# Antibody substitutions at the ARHGEF33 interface

The target is human Rho guanine nucleotide exchange factor 33 (ARHGEF33).

Target sequence: KRQTVALELLESERKYVINISLILKIKATFQGSDGKRNSKERSLFPGSLRYLVQQHLDLLHALQERVLKWPRQGVLGDLFLKLTNDENNFLDYYVAYLRDLPECISLVHVVVLKEGDEEIKSDIYTLFFHIVQRIPEYLIHLQNVLKFTEQEHPDYYLLLVCVQRLRVFISHYTLL

Starting antibody Fv, numbered sequentially along each chain: VH: QVQLVESGGGVVQPGRSLRLSCTASGFTFSWYFMDWVRQAPAKGLEWVADISWDGRFKYYADSVKGRFTFSRDNSQDTLYLQLNSLRPEDTAVYYCARESFYQRNDDAFDIWGQGTMVTVSS VL: AIRMTQSPSSFSASTGDRVTITCRASEGISEWVAWYQQKSGKAPKFLIYAASTLQSGVPSRFSGSGSGTDFTLTINSLQSEDFATYYCQQYLSFPYTFGQGTRVEIT

Backbone model:
């Protein structure tokens, strides 16, 4: 049961990372040959975007190694503790992303009027919000793993700490 | 073994069309952005086109925009480049290339095919 | 489009020499530069990304540096297999563009 839920987390992360890679390509279409004069286009996308994508990709690679070579008492909590550690900048990048997002959304309106393509605007909005939703999704995945984790399992208390850290972080969403 | 194999090159007269193919093996094709890059004889490299992993987004160099159409069939692990209204300056070896995003969060081209030659002459 | 200008266009060298190739972007591109090696009749080979990071399996005698507009590829002790043409490429924005190439030839 634990292995099944771990595989679901891995597959979810793979799909997430691949899907958000599209936002980097969309970003590339708006950075022109005279980037010094394109400060508005630089504002279309949060400054922490590439760093966040890198953190998610690193998590994906760690999950692949751990879950595909699943040991008899496999753990996941250590990966998410490392991700959410105070010494890791992941959550700081996420806070920066959330702070930049309102301006980015506002500027997408302007760009869509210029381009006249409502589908591009919708795709960009969807991708922006997919990143917003991912931390709550991690919480749900880890709670599911914890559900099938006995108290004696080496992962039990690691997962409890991870779940608590994510809950605290998400509560800051509503204050921001 | 990770491999890209191009085909469909040939000699054609100006104004005619060709369709190039690139078959991928040894990796999960549908996870990757893919590109075409060409090289005229004794010349440097020129980027031609980019396609998203799902085929929805396509980008073209100005020199080929409106004439070339990039597509992919993820069920067959194959890329296609339709070359229409060919001109002598389109004469080149055409390479397909894989972007390294999934491996390195980077758009550089980490895997290249060996190329297929297109010659446009009267 | 962002122009990438390489210098020199060709370079004669002997094994053991230190070789330096420069690449200049027409505008700031941060660190988003790759370097490729191409031997005659073959496809390009990926060497360096993000200006300075070596691809796995690339010999440590290769190094890259630079940020902004000026970038350098260095081969510290040229080997016989290093005689080739080298290309820089920016991948900050479409259209992706390559330098015109630098041919490293045996003396």

All structures and outcomes here come from a model's predictions, and none has been measured.

## Step 1: light F94V

What happens when Phe94, in light CDR3, becomes valine?

Prediction: F94V ranks lower than its parent, the starting design. Light Phe94 rests against target Lys25, Ala28 and Thr29. With valine, the model cannot place the antibody reliably, so there are no new contacts to compare. A short, branched side chain may lack the reach this position needs. Phenylalanine stays.

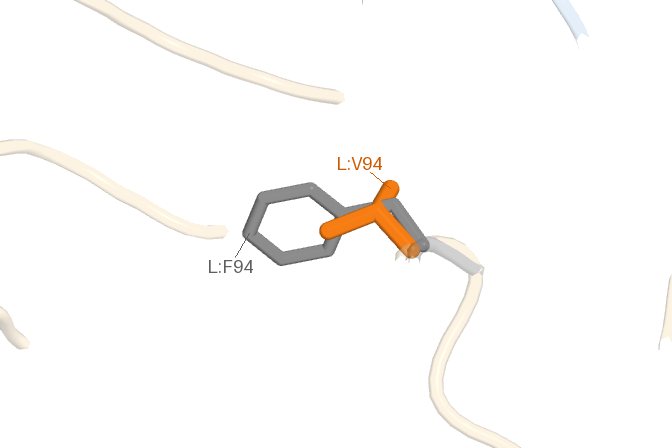
Light F94V, with the old binder laid onto the new pose; close-ups show the old side chain in gray, the new in orange and any target residues in blue. Only one of the repeated predictions is pictured each time, with dashes for its possible hydrogen bonds; the text follows the consensus of the predictions, so the two can differ.

## Step 2: light F94M

How does methionine fare at the same position?

Prediction: F94M scores level with the parent and is not kept. Light Met94 lies against target Lys25 but gives up Ala28 and Thr29, while several heavy-chain contacts shift. Methionine is longer and more flexible than valine, which suggests that reaching the lysine matters more than having a ring.

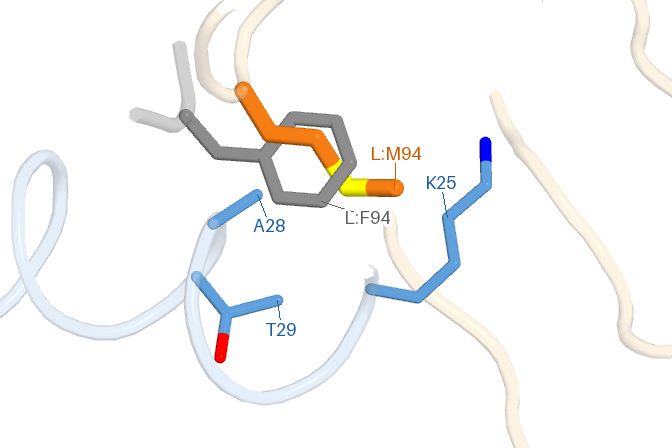
Light F94M with target Lys25, Ala28 and Thr29.

## Step 3: heavy Y59L

What follows from replacing Tyr59, in heavy CDR2, with leucine?

Prediction: Y59L ranks far higher and becomes the parent. Both side chains pack against target Thr29, so the contacts do not explain the large gain. A compact aliphatic group may simply fit beside the threonine more easily than a phenol ring does.

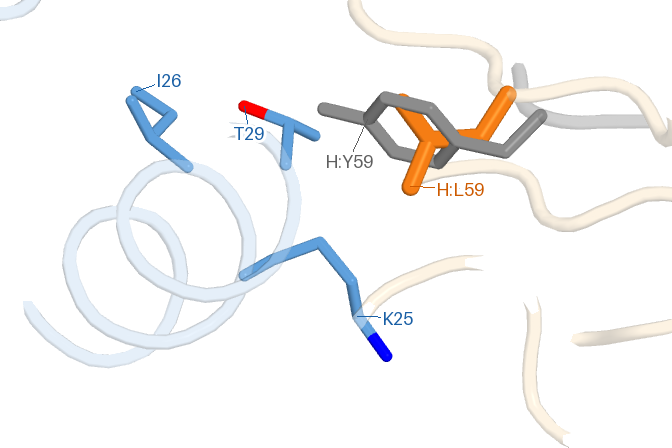
Heavy Y59L with target Lys25, Ile26 and Thr29.

## Step 4: heavy N105I

How does the design respond when polar Asn105, in heavy CDR3, becomes hydrophobic isoleucine?

Prediction: N105I leaves the ranking about where it was. In the parent, heavy Asn105 touches target Val53 and hydrogen-bonds through its own backbone to target Arg50. Isoleucine preserves both interactions and adds packing against target Leu24 and Gln54. The wider contact brings no evident benefit, and the parent is retained.

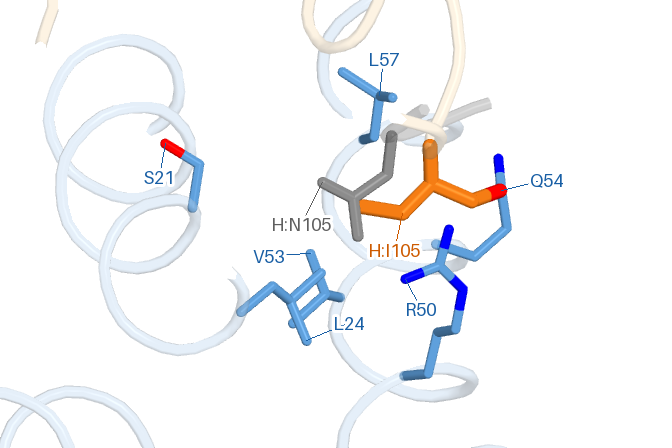
Heavy N105I with target Leu24, Arg50, Val53 and Gln54.

## Step 5: heavy N105S

What about a small polar residue, serine, in place of heavy Asn105?

Prediction: By the model, N105S is about as likely to bind as the parent. Serine keeps the backbone bond to target Arg50 and trades packing against target Val53 for a hydrogen bond to target Gln54. Elsewhere, heavy Asp50 loses its salt bridge to target Lys25, while light Glu27 gains one to target Lys36. These changes may offset each other. The substitution is set aside.

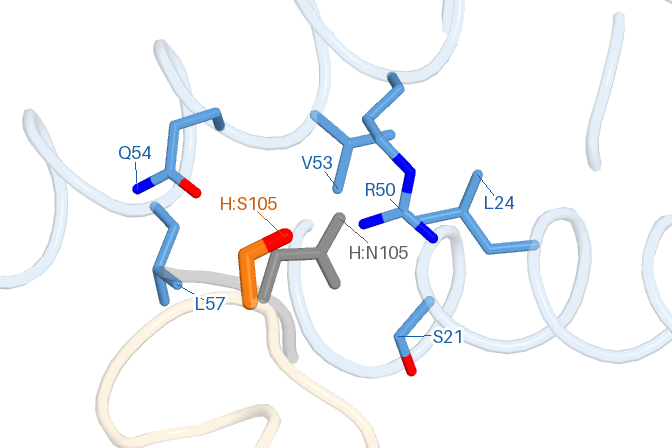
Heavy N105S with target Arg50, Val53 and Gln54.

## Step 6: heavy N105G

And if heavy Asn105 becomes glycine, which has no side chain?

Prediction: N105G scores above the parent and is carried forward. Heavy Gly105 only grazes target Arg50, Gln54 and Leu57, without asparagine's backbone bond or packing, so direct contacts do not account for the gain. Since asparagine, isoleucine and serine rank alike, glycine may help by allowing a loop shape that side chains disfavor.

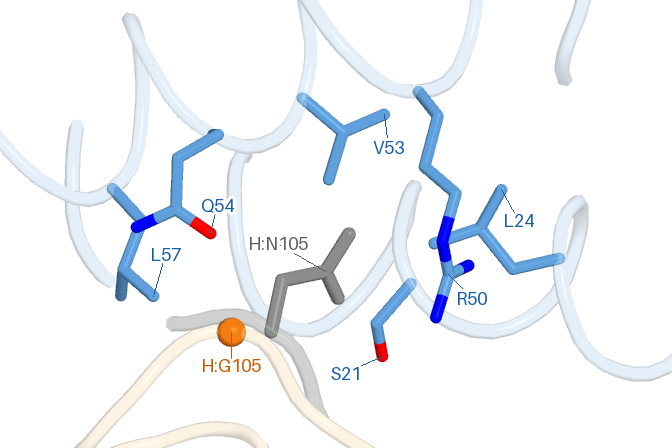
Heavy N105G with target Arg50, Val53, Gln54 and Leu57.

## Step 7: light L92H

What is the effect of exchanging Leu92, in light CDR3, for histidine?

Prediction: L92H ranks alongside the parent, which stays in place. Leucine brushes target Ala28 and Ser33, and histidine makes similarly faint contact with target Ala28, Gly32 and Asp34. Although some contacts move elsewhere, this position seems too peripheral for the exchange to matter.

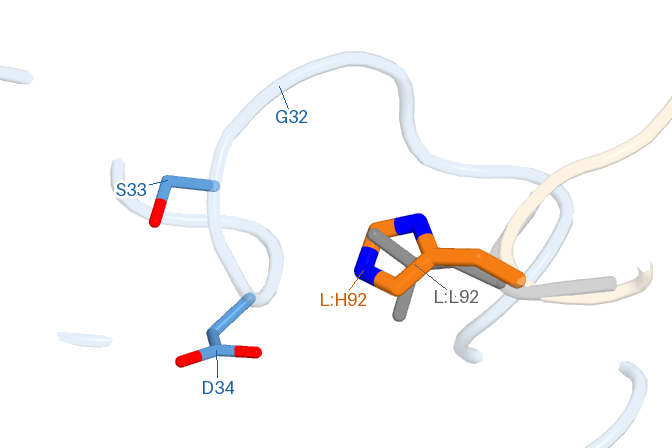
Light L92H with target Gly32, Ser33 and Asp34.

## Step 8: heavy E99N

How does asparagine compare with Glu99 in heavy CDR3?

Prediction: E99N makes the design less likely to bind, by the model. Heavy Glu99 forms a salt bridge with target Lys25, whereas the shorter, neutral asparagine hardly reaches it. Heavy Trp31, Phe33 and Trp53 also lose some packing. The missing negative charge beside the lysine is a plausible cause, and the substitution is dropped.

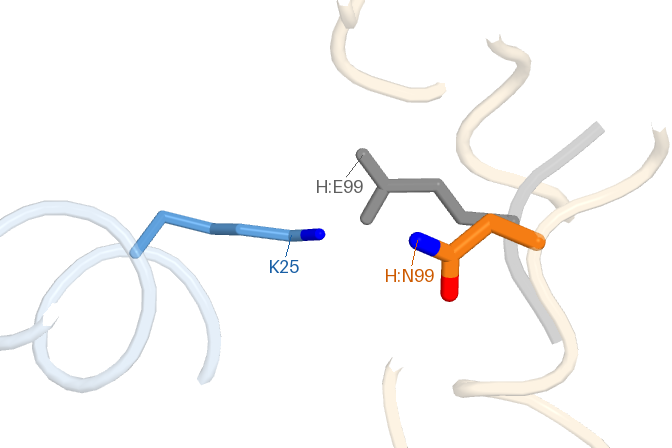
Heavy E99N with target Lys25.

## Step 9: heavy E99D

What if heavy Glu99 becomes aspartate?

Prediction: E99D ranks higher and takes over as the parent. Heavy Asp99 maintains the salt bridge to target Lys25. Aspartate and asparagine are nearly the same size, so their opposite outcomes point to charge as the deciding property. The contacts do not show why aspartate outranks glutamate, though a shorter side chain may give up less freedom on pairing.

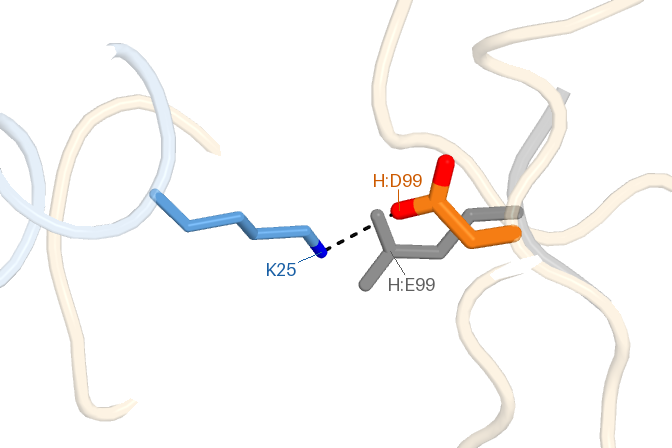
Heavy E99D with target Lys25.

## Step 10: heavy W31V and R104Q

What happens when Trp31 in heavy CDR1 becomes valine and Arg104 in heavy CDR3 becomes glutamine?

Prediction: Together, W31V and R104Q score below the parent, and neither is kept. The broad ring of heavy Trp31 lies against target Arg14 and Ile18, which valine scarcely contacts. Heavy position 104 only skims target Gln54 and Leu57, before and after. Lost tryptophan packing is a possible explanation, but a positive charge also disappears, and neither substitution is tested alone.

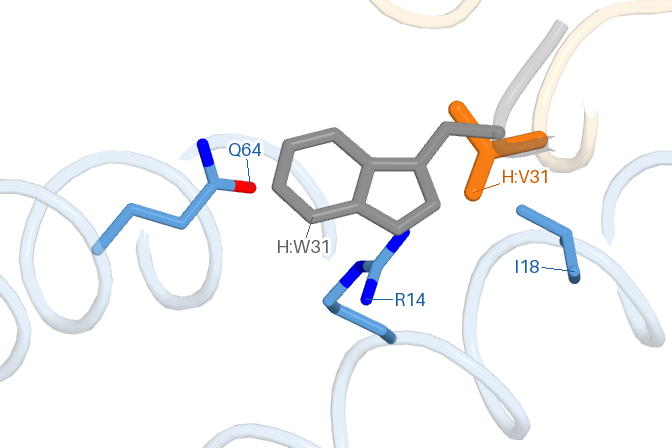
Heavy W31V with target Arg14, Ile18 and Gln64.

## Step 11: heavy W53L

How does leucine perform in place of Trp53 in heavy CDR2?

Prediction: With W53L, the design ranks lower. Heavy Trp53 spans target Ile18, Asn19 and Leu22, while leucine holds on to Ile18 alone. Heavy Phe57, Phe101 and Tyr102 lose contacts too, although others appear. This stretch of helix seems to favor a side chain wide enough to cover adjacent turns. The parent keeps its tryptophan.

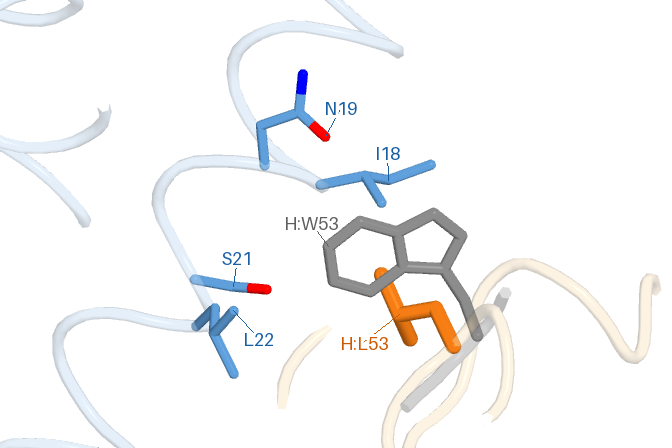
Heavy W53L with target Ile18, Asn19, Ser21 and Leu22.

## Step 12: heavy F33W and R104T

What results from changing Phe33 in heavy CDR1 to tryptophan and heavy Arg104 to threonine?

Prediction: F33W with R104T scores about the same as the parent. Heavy Trp33 packs against target Leu22 and Lys25, as phenylalanine does, and adds a hydrogen bond to target Ser21. Heavy Thr104, like arginine, sits at the fringe of target Gln54 and Leu57. The substitutions could each be neutral or could cancel, and neither is carried forward.

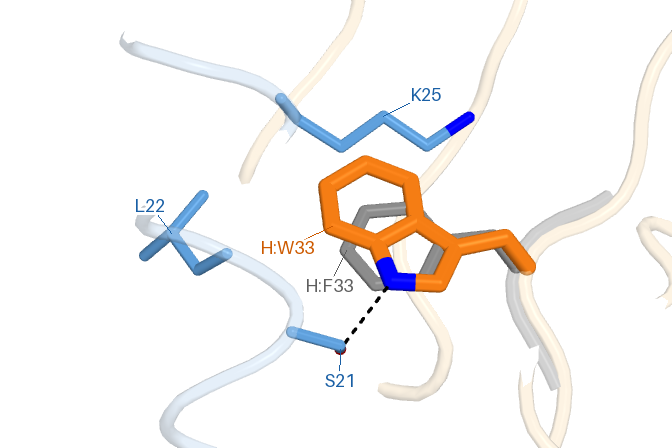
Heavy F33W with target Ser21, Leu22 and Lys25.

## Step 13: light W32Y

Where does the design rank with tyrosine replacing Trp32 in light CDR1?

Prediction: W32Y roughly ties with the parent and is not adopted. Either ring rests against target Arg50, and tyrosine also hydrogen-bonds to it. Aromatic faces generally suit arginine's flat, charged end. The added bond may gain little because it replaces bonds to water.

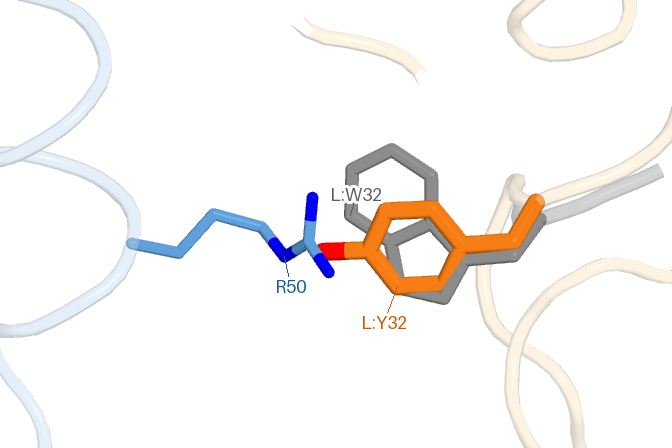
Light W32Y with target Arg50.

## Step 14: heavy F33Y and light W32D

What comes of pairing tyrosine at heavy position 33 with aspartate at light position 32?

Prediction: The model finds F33Y with W32D about as likely to bind as the parent. Heavy Tyr33 retains the packing against target Leu22 and Lys25, adding hydrogen bonds to target Ser21 and the backbone of Leu22. Light Asp32 replaces ring packing against target Arg50 with a salt bridge. The cost of shedding water may balance these polar gains, though the separate effects are unknown. The parent is unchanged.

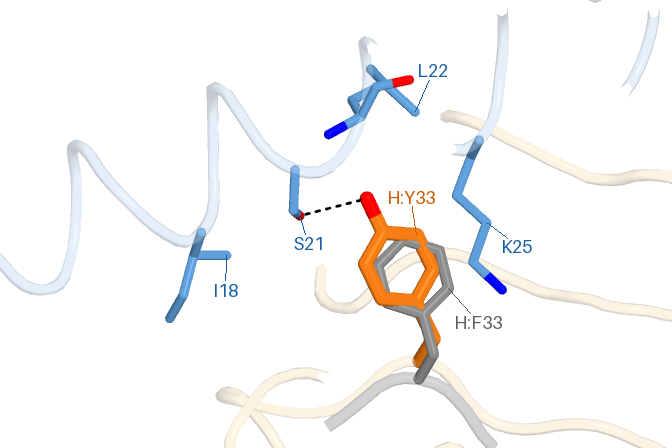
Heavy F33Y with target Ile18, Ser21, Leu22 and Lys25.

## The resulting design

The best design overall carries heavy Y59L, E99D and N105G, and ranks far above the start.

Its sequence: VH: QVQLVESGGGVVQPGRSLRLSCTASGFTFSWYFMDWVRQAPAKGLEWVADISWDGRFKLYADSVKGRFTFSRDNSQDTLYLQLNSLRPEDTAVYYCARDSFYQRGDDAFDIWGQGTMVTVSS VL: AIRMTQSPSSFSASTGDRVTITCRASEGISEWVAWYQQKSGKAPKFLIYAASTLQSGVPSRFSGSGSGTDFTLTINSLQSEDFATYYCQQYLSFPYTFGQGTRVEIT

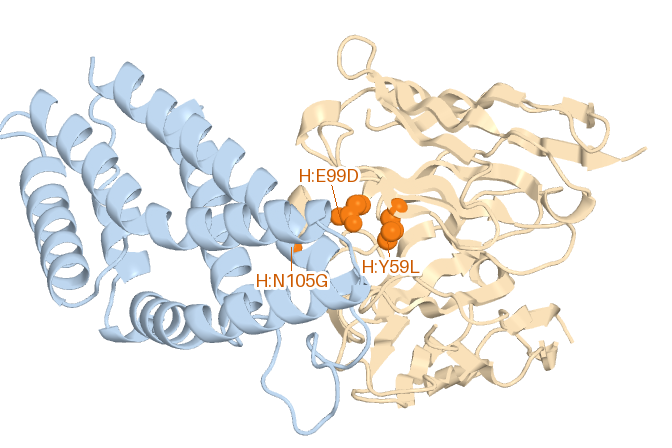
The whole final complex, with the target in pale blue, the binder in pale orange and side chains that differ from the start as orange spheres.

## What does this target want from a binder?

The predictions favor negative charge around target Lys25. In the confidently modelled final interface, it forms salt bridges with heavy Asp50, Asp99 and Asp107 and a hydrogen bond with light Tyr96. At heavy position 99, aspartate ranks above glutamate.

They also favor broad side chains along the target helices. Heavy Trp31 and Trp53 share target Ile18, heavy Phe33 and Phe57 meet target Leu22 and Lys25, and light Phe94 reaches Lys25, where methionine also serves. Heavy Phe101 and Tyr102, never varied, extend the interface to target Val53 through Gln64.

Smaller residues are preferred at heavy position 59, with leucine, and heavy position 105, with glycine. Extra hydrogen bonds from heavy position 33 or light position 32 bring no clear predicted gain. The model's rankings argue against neutral asparagine at heavy 99, leucine at heavy 53, valine at light 94, and heavy W31V combined with R104Q.